# Designing a nanobody against nitrogen regulatory protein P-II

The target is nitrogen regulatory protein P-II from Blautia.

Target sequence: MKEIIAIIRPSMVEDTKKALEAVGLPAFTGRKVVGRGKAAVNITQSNLTMVKSDMVPKRMFIIAVKDEDVDKVIHAVTLVNSTGMPGDGRIFVLPITDTYRISAGRKL

Starting nanobody, numbered sequentially like the target: QVQLVESGGGLVQAGGSLRLSCAASGFTSNNRIVAWYRQAPGKEREWVAAIITGDGLTKYADSVKGRFTISRDNAKNTVYLQMNSLKPEDTAVYYCYVLSQGQYWGQGTQVTVSA

Folding the sequences together gives this model.
């Protein structure tokens, strides 16, 4: 099994949920996070105040799937999140050594 | 304007076969998620199968795995659901669902499997 961590724009949460549902892999755990890109974002307000924003709100999806389903998740998330512009997000794929179902009390 | 046209439903005896079609028009991208859902009378709509049309990756619900096959013809912007070894419990209205820069539902096609 693999753990997929997708970090995406907050505005894309509902579309990402729908994409996962549509490919039959609806299960995930999500949380609010903040991320820093390669470059700090400078915002100049009309009052001439410069604000350097190092941290941008993002949403993190944690998705555990069988190895055969990894590509489906990656492609579904990419399909709905990709604009070709900076900030589309990141996907990390990590191996899972073991999984257990609490309701069954046994190893999956 | 986006349009989805489902076809291929009908009445069939148990053990028989049908092929459903979902023809899409008005989309600007060839890469979409296309799913089939079904709803039997008095039940909630359930997911059946899906394909990612850009790469042909597929997934099936356990209840249909080995009996149903989803496929694509990207030249015709059409996705097919080949349903083999049909059972009475497969009786439902089948809906095509497309996700690509928005969500789109077909109007549904009736599949009835007689004992």
């Amino acid at each position: 099994m693999k753990e997929i961590i997708a970090i995406i724009r907050p505005s894309m949460v509902e579309d990402t949920k729908k994409a996962l549902e549509a490919v039959g892999l609806p299960a995930f755990t999500g949380r609010k996070v903040v991320g820093r890109g390669k470059a700090a974002v400078n915002i100049t307000q009309s009052n001439l105040t410069m604000v350097k924003s190092d941290m941008v709100p993002k949403r993190m999806f944690i998705i555990a799937v069988k190895d055969e389903d990894v590509d489906k998740v990656i492609h579904a998330v990419t399909l709905v999140n990709s604009t070709g512009m900076p900030g589309d997000g990141r996907i990390f794929v990590l191996p899972i050594t073991d999984t257990y179902r609490i309701s069954a009390g046994r190893k999956l | 304007q986006v349009q989805l046209v489902e076809s291929g439903g009908g009445l069939v005896q148990a053990g028989g076969s049908l092929r459903l079609s979902c023809a899409a028009s008005g989309f600007t991208s060839n890469n979409r998620i296309v799913a089939w859902y079904r709803q039997a009378p008095g039940k909630e709509r359930e997911w059946v199968a899906a394909i990612i049309t850009g790469d042909g990756l597929t997934k099936y619900a356990d209840s249909v795995k080995g009996r149903f096959t989803i496929s694509r013809d990207n030249a015709k912007n059409t996705v097919y659901l080949q349903m083999n070894s049909l059972k009475p419990e497969d009786t439902a209205v089948y809906y095509c669902y497309v996700l690509s820069q928005g969500q789109y539902w077909g109007q549904g096609t009736q599949v009835t499997v007689s004992a």

Every structure and binding outcome here is computed rather than measured.

## Step 1

What happens when the binder's CDR1 changes from A to K at position 35?

Result: The variant ranks lower. Neither it nor the starting design docks with confidence, so contacts cannot explain the difference. The starting design remains the reference.

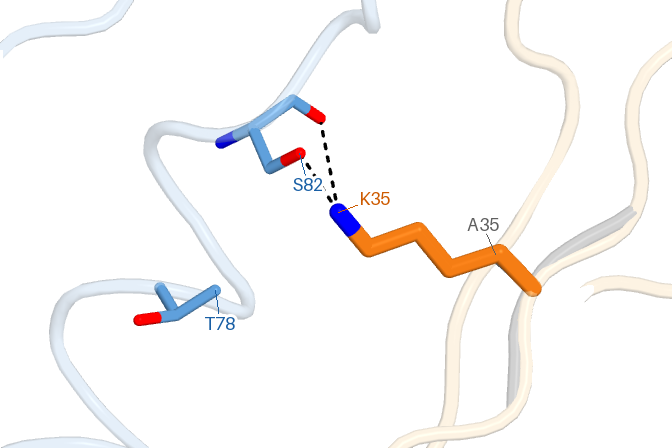
A to K at position 35 with target T78 and S82, showing the old side chain in gray, the new one in orange and target residues in blue. Only one of the repeated predictions is pictured each time, with dashes for its possible hydrogen bonds; only those that persist from model to model count as bonds in the text.

## Step 2

How does the binder fare with N to D at position 31 in CDR1 and T to Y at position 58 in CDR2?

Result: The pair comes out ahead in the prediction and becomes the reference. A credible pose appears, in which D31 hydrogen-bonds to target H75 and rests against H75 and L79, while Y58 makes a backbone hydrogen bond to target K72. A carboxylate is a natural partner for histidine, but neither mutation is tested alone, so the credit cannot be divided.

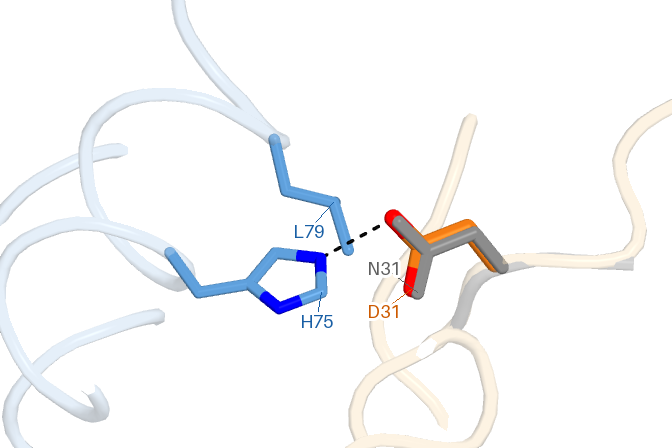
N to D at position 31, with target H75 and L79.

## Step 3

What follows from Q to R at position 101, in CDR3?

Result: It underperforms in silico and is dropped. Q101 has no consistent contact with the target. R101 forms a backbone hydrogen bond to target K72, but the nanobody docks differently, so this bond belongs to another arrangement and is not simply added to the existing interface.

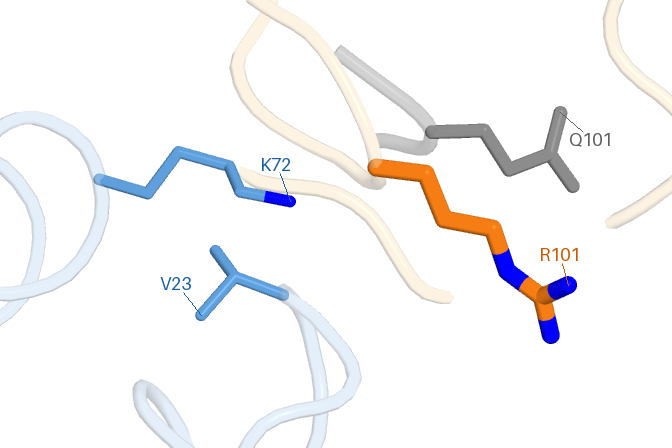
Q to R at position 101, with target V23 and K72.

## Step 4

How does K to V at position 59, in CDR2, compare with the reference?

Result: The two rank about level, and K59 stays. The lysine lies against target G24, L25 and K72 and forms a salt bridge with target D69; valine retains only the K72 contact. Binder D31 also loses its hold on target H75, while binder L57 gains contact there. That gain may offset some losses, and the salt bridge appears dispensable.

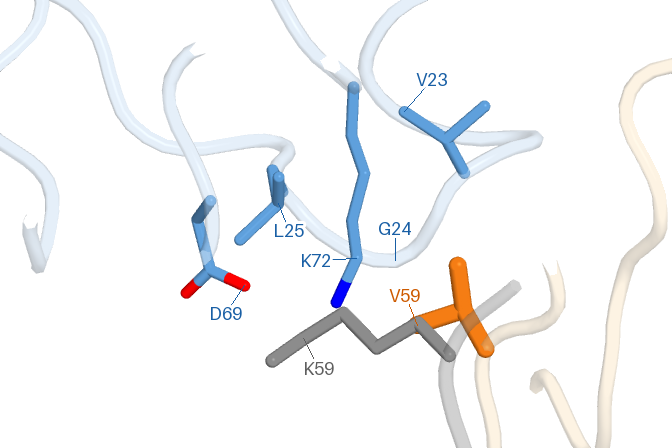
K to V at position 59, with target G24, L25, D69 and K72.

## Step 5

What do I to S at position 52 and L to M at position 57, both in CDR2, do together?

Result: They come out behind in the prediction and are discarded. In the reference, I52 packs against target V23, K72 and H75, and L57 against target D71 and K72. The variant has no reliable pose. Small, polar serine may give up useful hydrophobic packing, though the more flexible methionine could also be responsible.

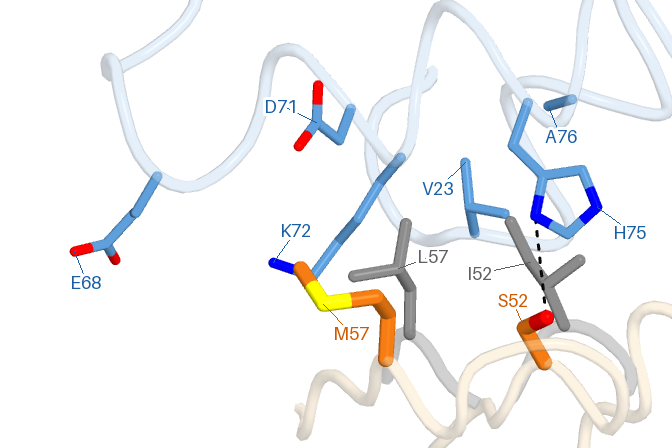
I to S at position 52 and L to M at position 57, with target V23, D71, K72 and H75.

## Step 6

What is the effect of I to R at position 33 in CDR1 with I to L at position 52 in CDR2?

Result: This design ranks far lower, and both isoleucines stay. I33 covers a hydrophobic patch of target A19, A22, V23 and A76, and I52 also reaches V23. After the mutations, docking is uncertain. Burying a charged arginine on that patch would probably be costly, but leucine's different branching may matter too.

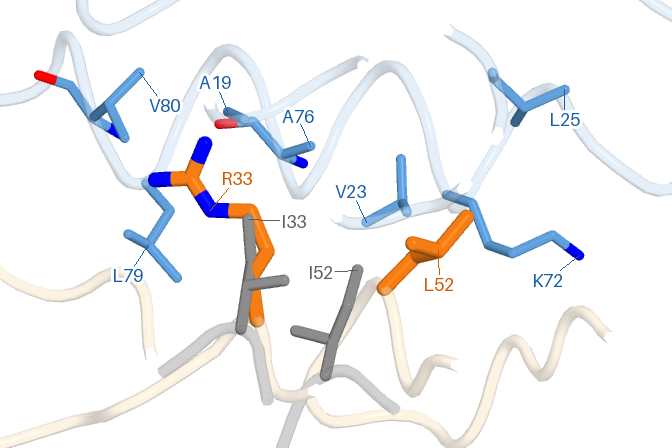
I to R at position 33 and I to L at position 52, with target A19, V23, K72 and A76.

## Step 7

How does the design respond to D to E at position 31, in CDR1?

Result: Glutamate underperforms aspartate in silico, so D31 remains. The reference's hydrogen bond to target H75 and packing on H75 and L79 give way to a model with no dependable pose. The charge is unchanged and the side chain only a methylene longer, which suggests that reach matters here.

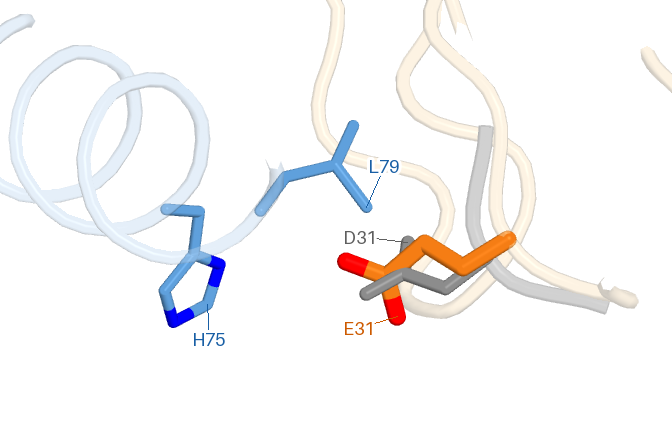
D to E at position 31, with target H75 and L79.

## Step 8

Where does the design stand with L to P at position 57 in CDR2 and S to D at position 100 in CDR3?

Result: It falls far behind in the prediction, and neither mutation is kept. L57 lies along target D71 and K72, and S100 only grazes target L79; the variant cannot be placed with confidence. Proline may distort CDR2, and aspartate may sit poorly beside a leucine, but their effects are not separated.

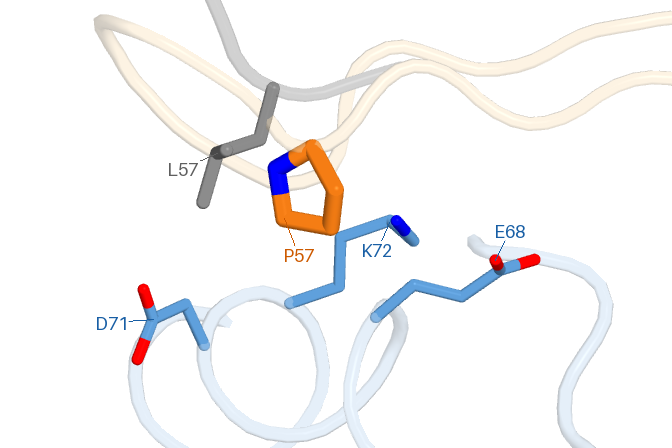
L to P at position 57, with target D71 and K72.

## Step 9

What does A to I at position 35, in CDR1, do?

Result: The ranking drops sharply, and alanine stays. A35 makes light contact with target A22, whereas the I35 design lacks a convincing pose. The likely reading is that there is little room here even for a hydrophobic side chain. Lysine, also larger, ranked lower in the starting design.

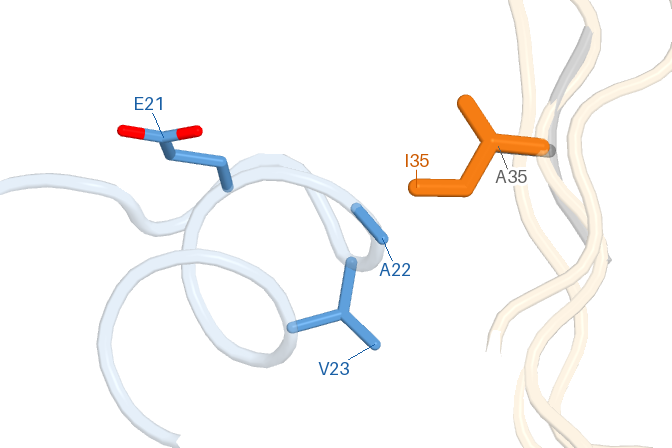
A to I at position 35, with target E21, A22 and V23.

## Step 10

What happens with D to Y at position 31, in CDR1?

Result: Tyrosine underperforms by a wide margin in silico and is set aside. No trustworthy pose replaces the one in which D31 meets target H75 and L79. Tyrosine can hydrogen-bond, but its ring is bulky and uncharged. Together with the glutamate outcome, this suggests that a short side chain fits best.

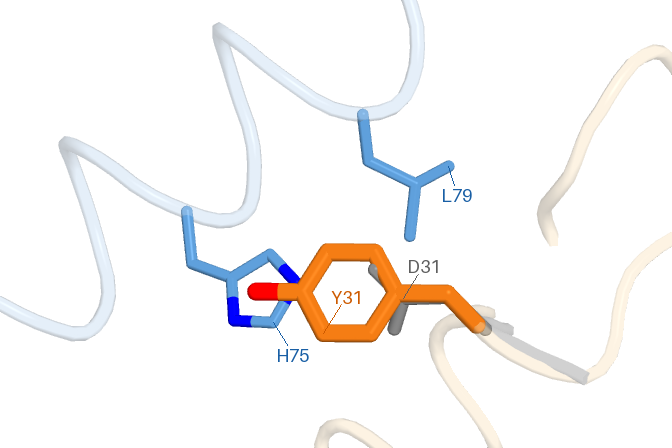
D to Y at position 31, with target H75 and L79.

## Step 11

How does S to A at position 100, in CDR3, fare?

Result: Alanine ranks higher and is carried into the new reference. Both residues merely brush target L79, so the contacts do not explain the gain. A small nonpolar group may suit the neighboring leucine better than a hydroxyl does, which would also fit the poor showing of the pair containing D100.

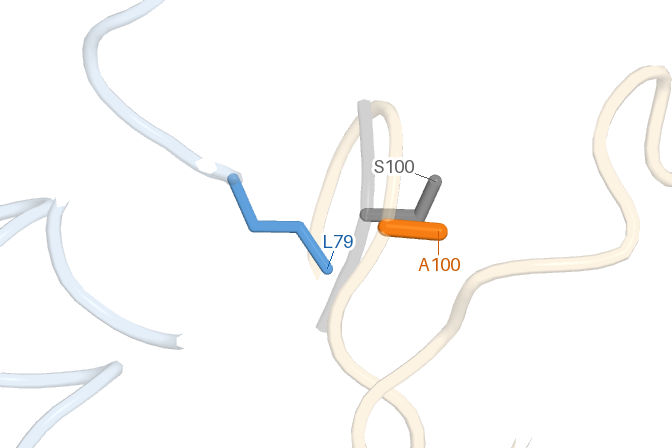
S to A at position 100, with target L79.

## Step 12

What follows from A to I at position 50, in CDR2?

Result: The variant comes out far behind in the prediction, so A50 is retained. Alanine lightly touches target A22 and V23, while isoleucine packs against target L79 in a different pose. The larger side chain probably cannot fit the original space, forcing the nanobody to sit another way.

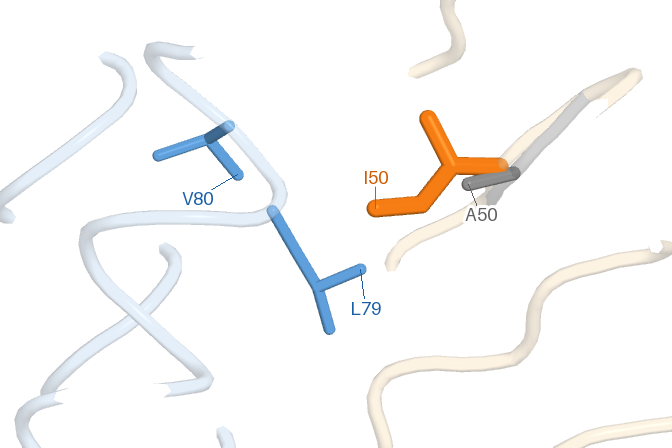
A to I at position 50, with target L79 and V80.

## Step 13

How do L to I at position 57 in CDR2 and L to V at position 99 in CDR3 compare with the reference?

Result: Together they rank lower, and both leucines stay. I57 preserves the contacts with target D71 and K72. L99 spans target K18, A19 and V80, but the shorter V99 reaches only A19. Binder I52 also loses target K72, while binder Q103 gains a hydrogen bond to target D15. Reduced packing at position 99 is a plausible cause, though this pair does not isolate it.

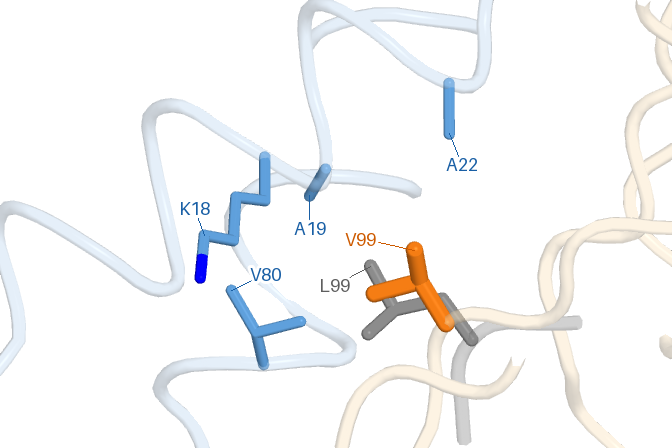
L to V at position 99, with target K18, A19 and V80.

## Step 14

What is the effect of R to N at position 32 in CDR1 with L to D at position 99 in CDR3?

Result: The combination heavily underperforms in silico and is dropped. R32 only skims target L79, while L99 packs against target K18, A19 and V80; the variant has no well-defined pose. A carboxylate likely suits the nonpolar A19 and V80 poorly, even with K18 nearby, but a contribution from N32 cannot be excluded.

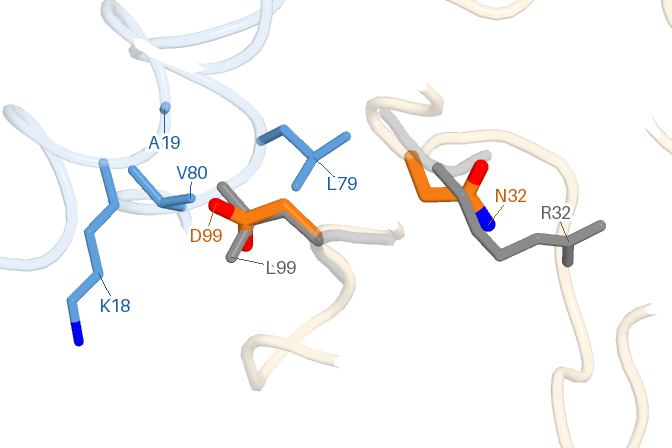
R to N at position 32 and L to D at position 99, with target K18, A19, L79 and V80.

## Step 15

How does the design respond to Q to D at position 103, in CDR3?

Result: Aspartate comes out ahead in the prediction and joins the reference. Q103 rests against target K18; D103 keeps that contact and adds a salt bridge to the same lysine. Pairing opposite charges without sacrificing packing probably accounts for the gain.

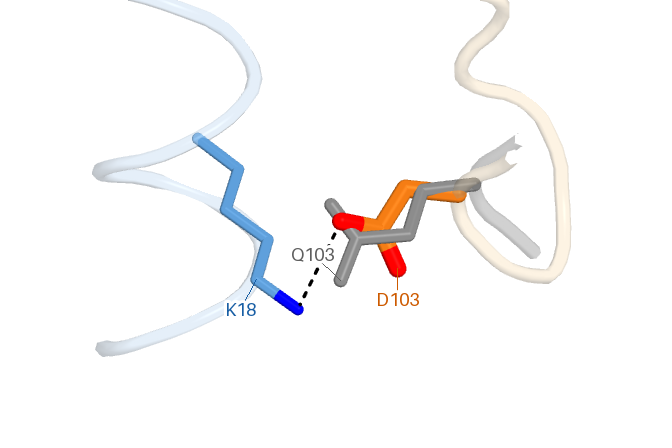
Q to D at position 103, with target K18.

## Step 16

What does L to W at position 57, in CDR2, do?

Result: Tryptophan ranks much lower, and leucine remains. Where L57 packs against target D71 and K72, W57 hardly reaches K72. Binder I52 loses its contact with target K72 too, and binder K59 loses target G24. The large ring seems to unsettle the surrounding loop's fit.

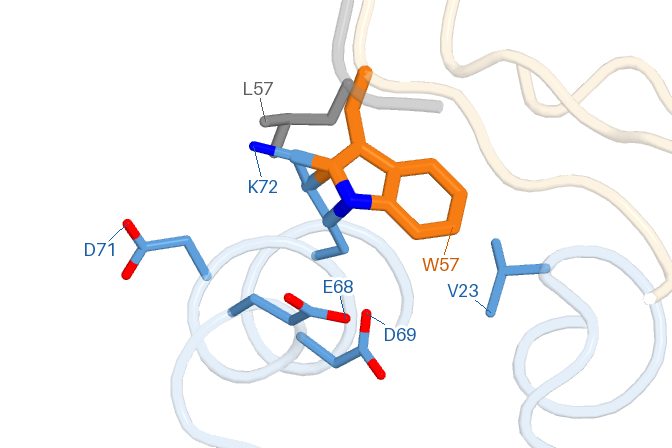
L to W at position 57, with target D71 and K72.

## Step 17

Where does I to W at position 33, in CDR1, leave the design?

Result: It lands far behind in the prediction, so I33 stays. Isoleucine fits against target A19, A22, V23 and A76, but with tryptophan no confident docking emerges. Hydrophobicity alone is evidently not enough. The patch probably needs a compact side chain, consistent with the earlier pair containing R33.

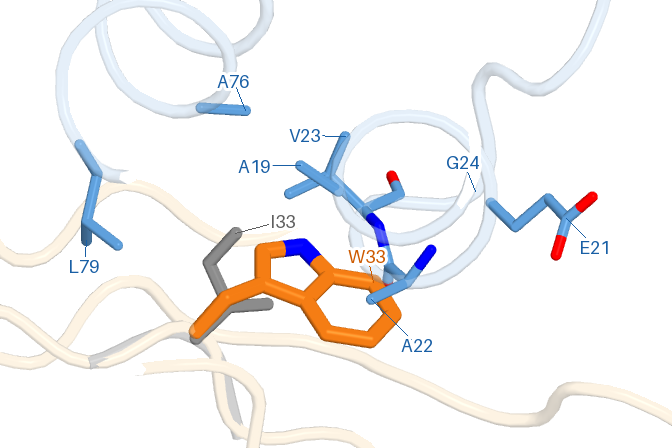
I to W at position 33, with target A19, A22, V23 and A76.

## Step 18

What happens with L to G at position 99, in CDR3?

Result: Glycine underperforms badly in silico and is not kept. The packing against target K18, A19 and V80 disappears, G99 makes no lasting contact, and the pose shifts. Glycine may also loosen the loop. This single mutation supports what the valine and aspartate pairs suggested: the position needs a nonpolar side chain with leucine's reach.

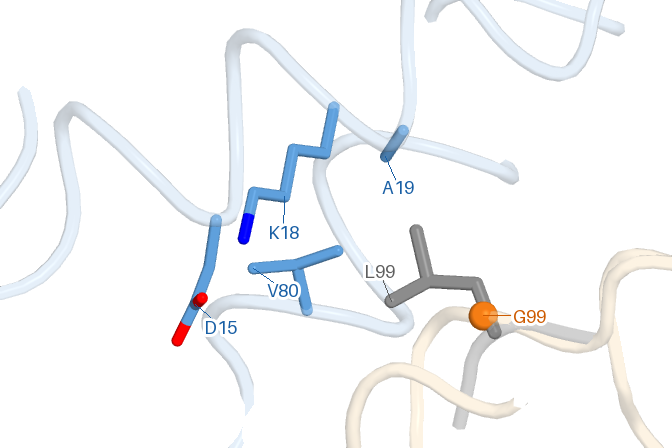
L to G at position 99, with target K18, A19 and V80.

## Step 19

How does Y to D at position 97, in CDR3, fare?

Result: The variant ranks far lower, and Y97 is retained. Tyrosine packs against target A22, which aspartate scarcely touches. The loss probably reflects replacing a broad ring with a short, charged group beside a nonpolar surface.

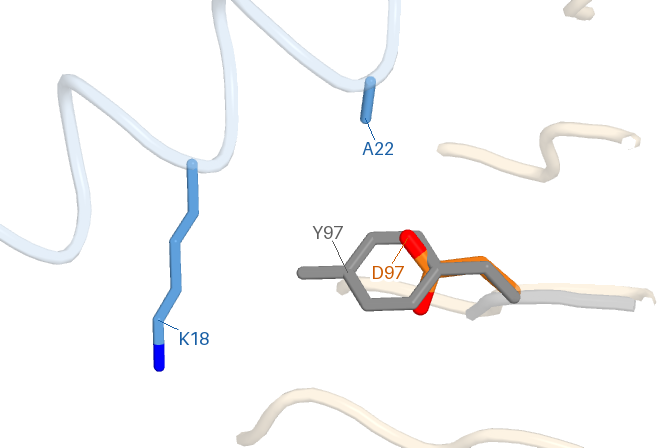
Y to D at position 97, with target K18 and A22.

## The best design and what the target wants

The best design is the reference from step 15, which ranks far higher than the start and has a confidently predicted interface. It carries N to D at position 31, T to Y at position 58, S to A at position 100 and Q to D at position 103.

Final sequence: QVQLVESGGGLVQAGGSLRLSCAASGFTSNDRIVAWYRQAPGKEREWVAAIITGDGLYKYADSVKGRFTISRDNAKNTVYLQMNSLKPEDTAVYYCYVLAQGDYWGQGTQVTVSA

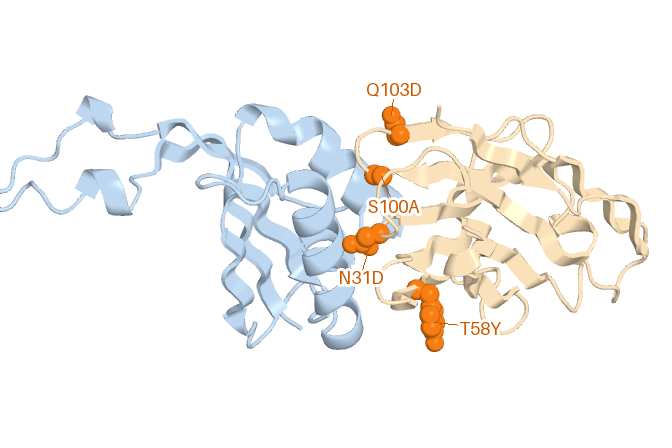
The final complex, with the target in pale blue, the binder in pale orange and side chains that differ from the start as orange spheres.

The predictions favor close-fitting hydrophobic side chains on the target's mostly helical surface. Binder I33 covers target A19, A22, V23 and A76; binder L99 spans target K18, A19 and V80; and binder Y97 lies on target A22. In CDR2, I52 meets target V23, K72 and H75, and L57 meets target D71 and K72. Small residues are preferred at binder positions 35, 50 and 100, with alanine the best tried at each. Framework W47, never varied, packs against target V23 and G24 and hydrogen-bonds to the backbone of target A22.

Around this core, the predictions favor short acidic side chains: binder D31 at target H75 and binder D103 at target K18. Binder D55, also untested, hydrogen-bonds to H75 as well, and Y58 makes a backbone hydrogen bond to target K72. The salt bridge between binder K59 and target D69 seems optional.

The predictions argue against added bulk at binder positions 31, 33, 35, 50 and 57, and against shrinking the side chains at 97 and 99. Charges on the hydrophobic patch also look unfavorable, although part of that evidence comes from paired mutations.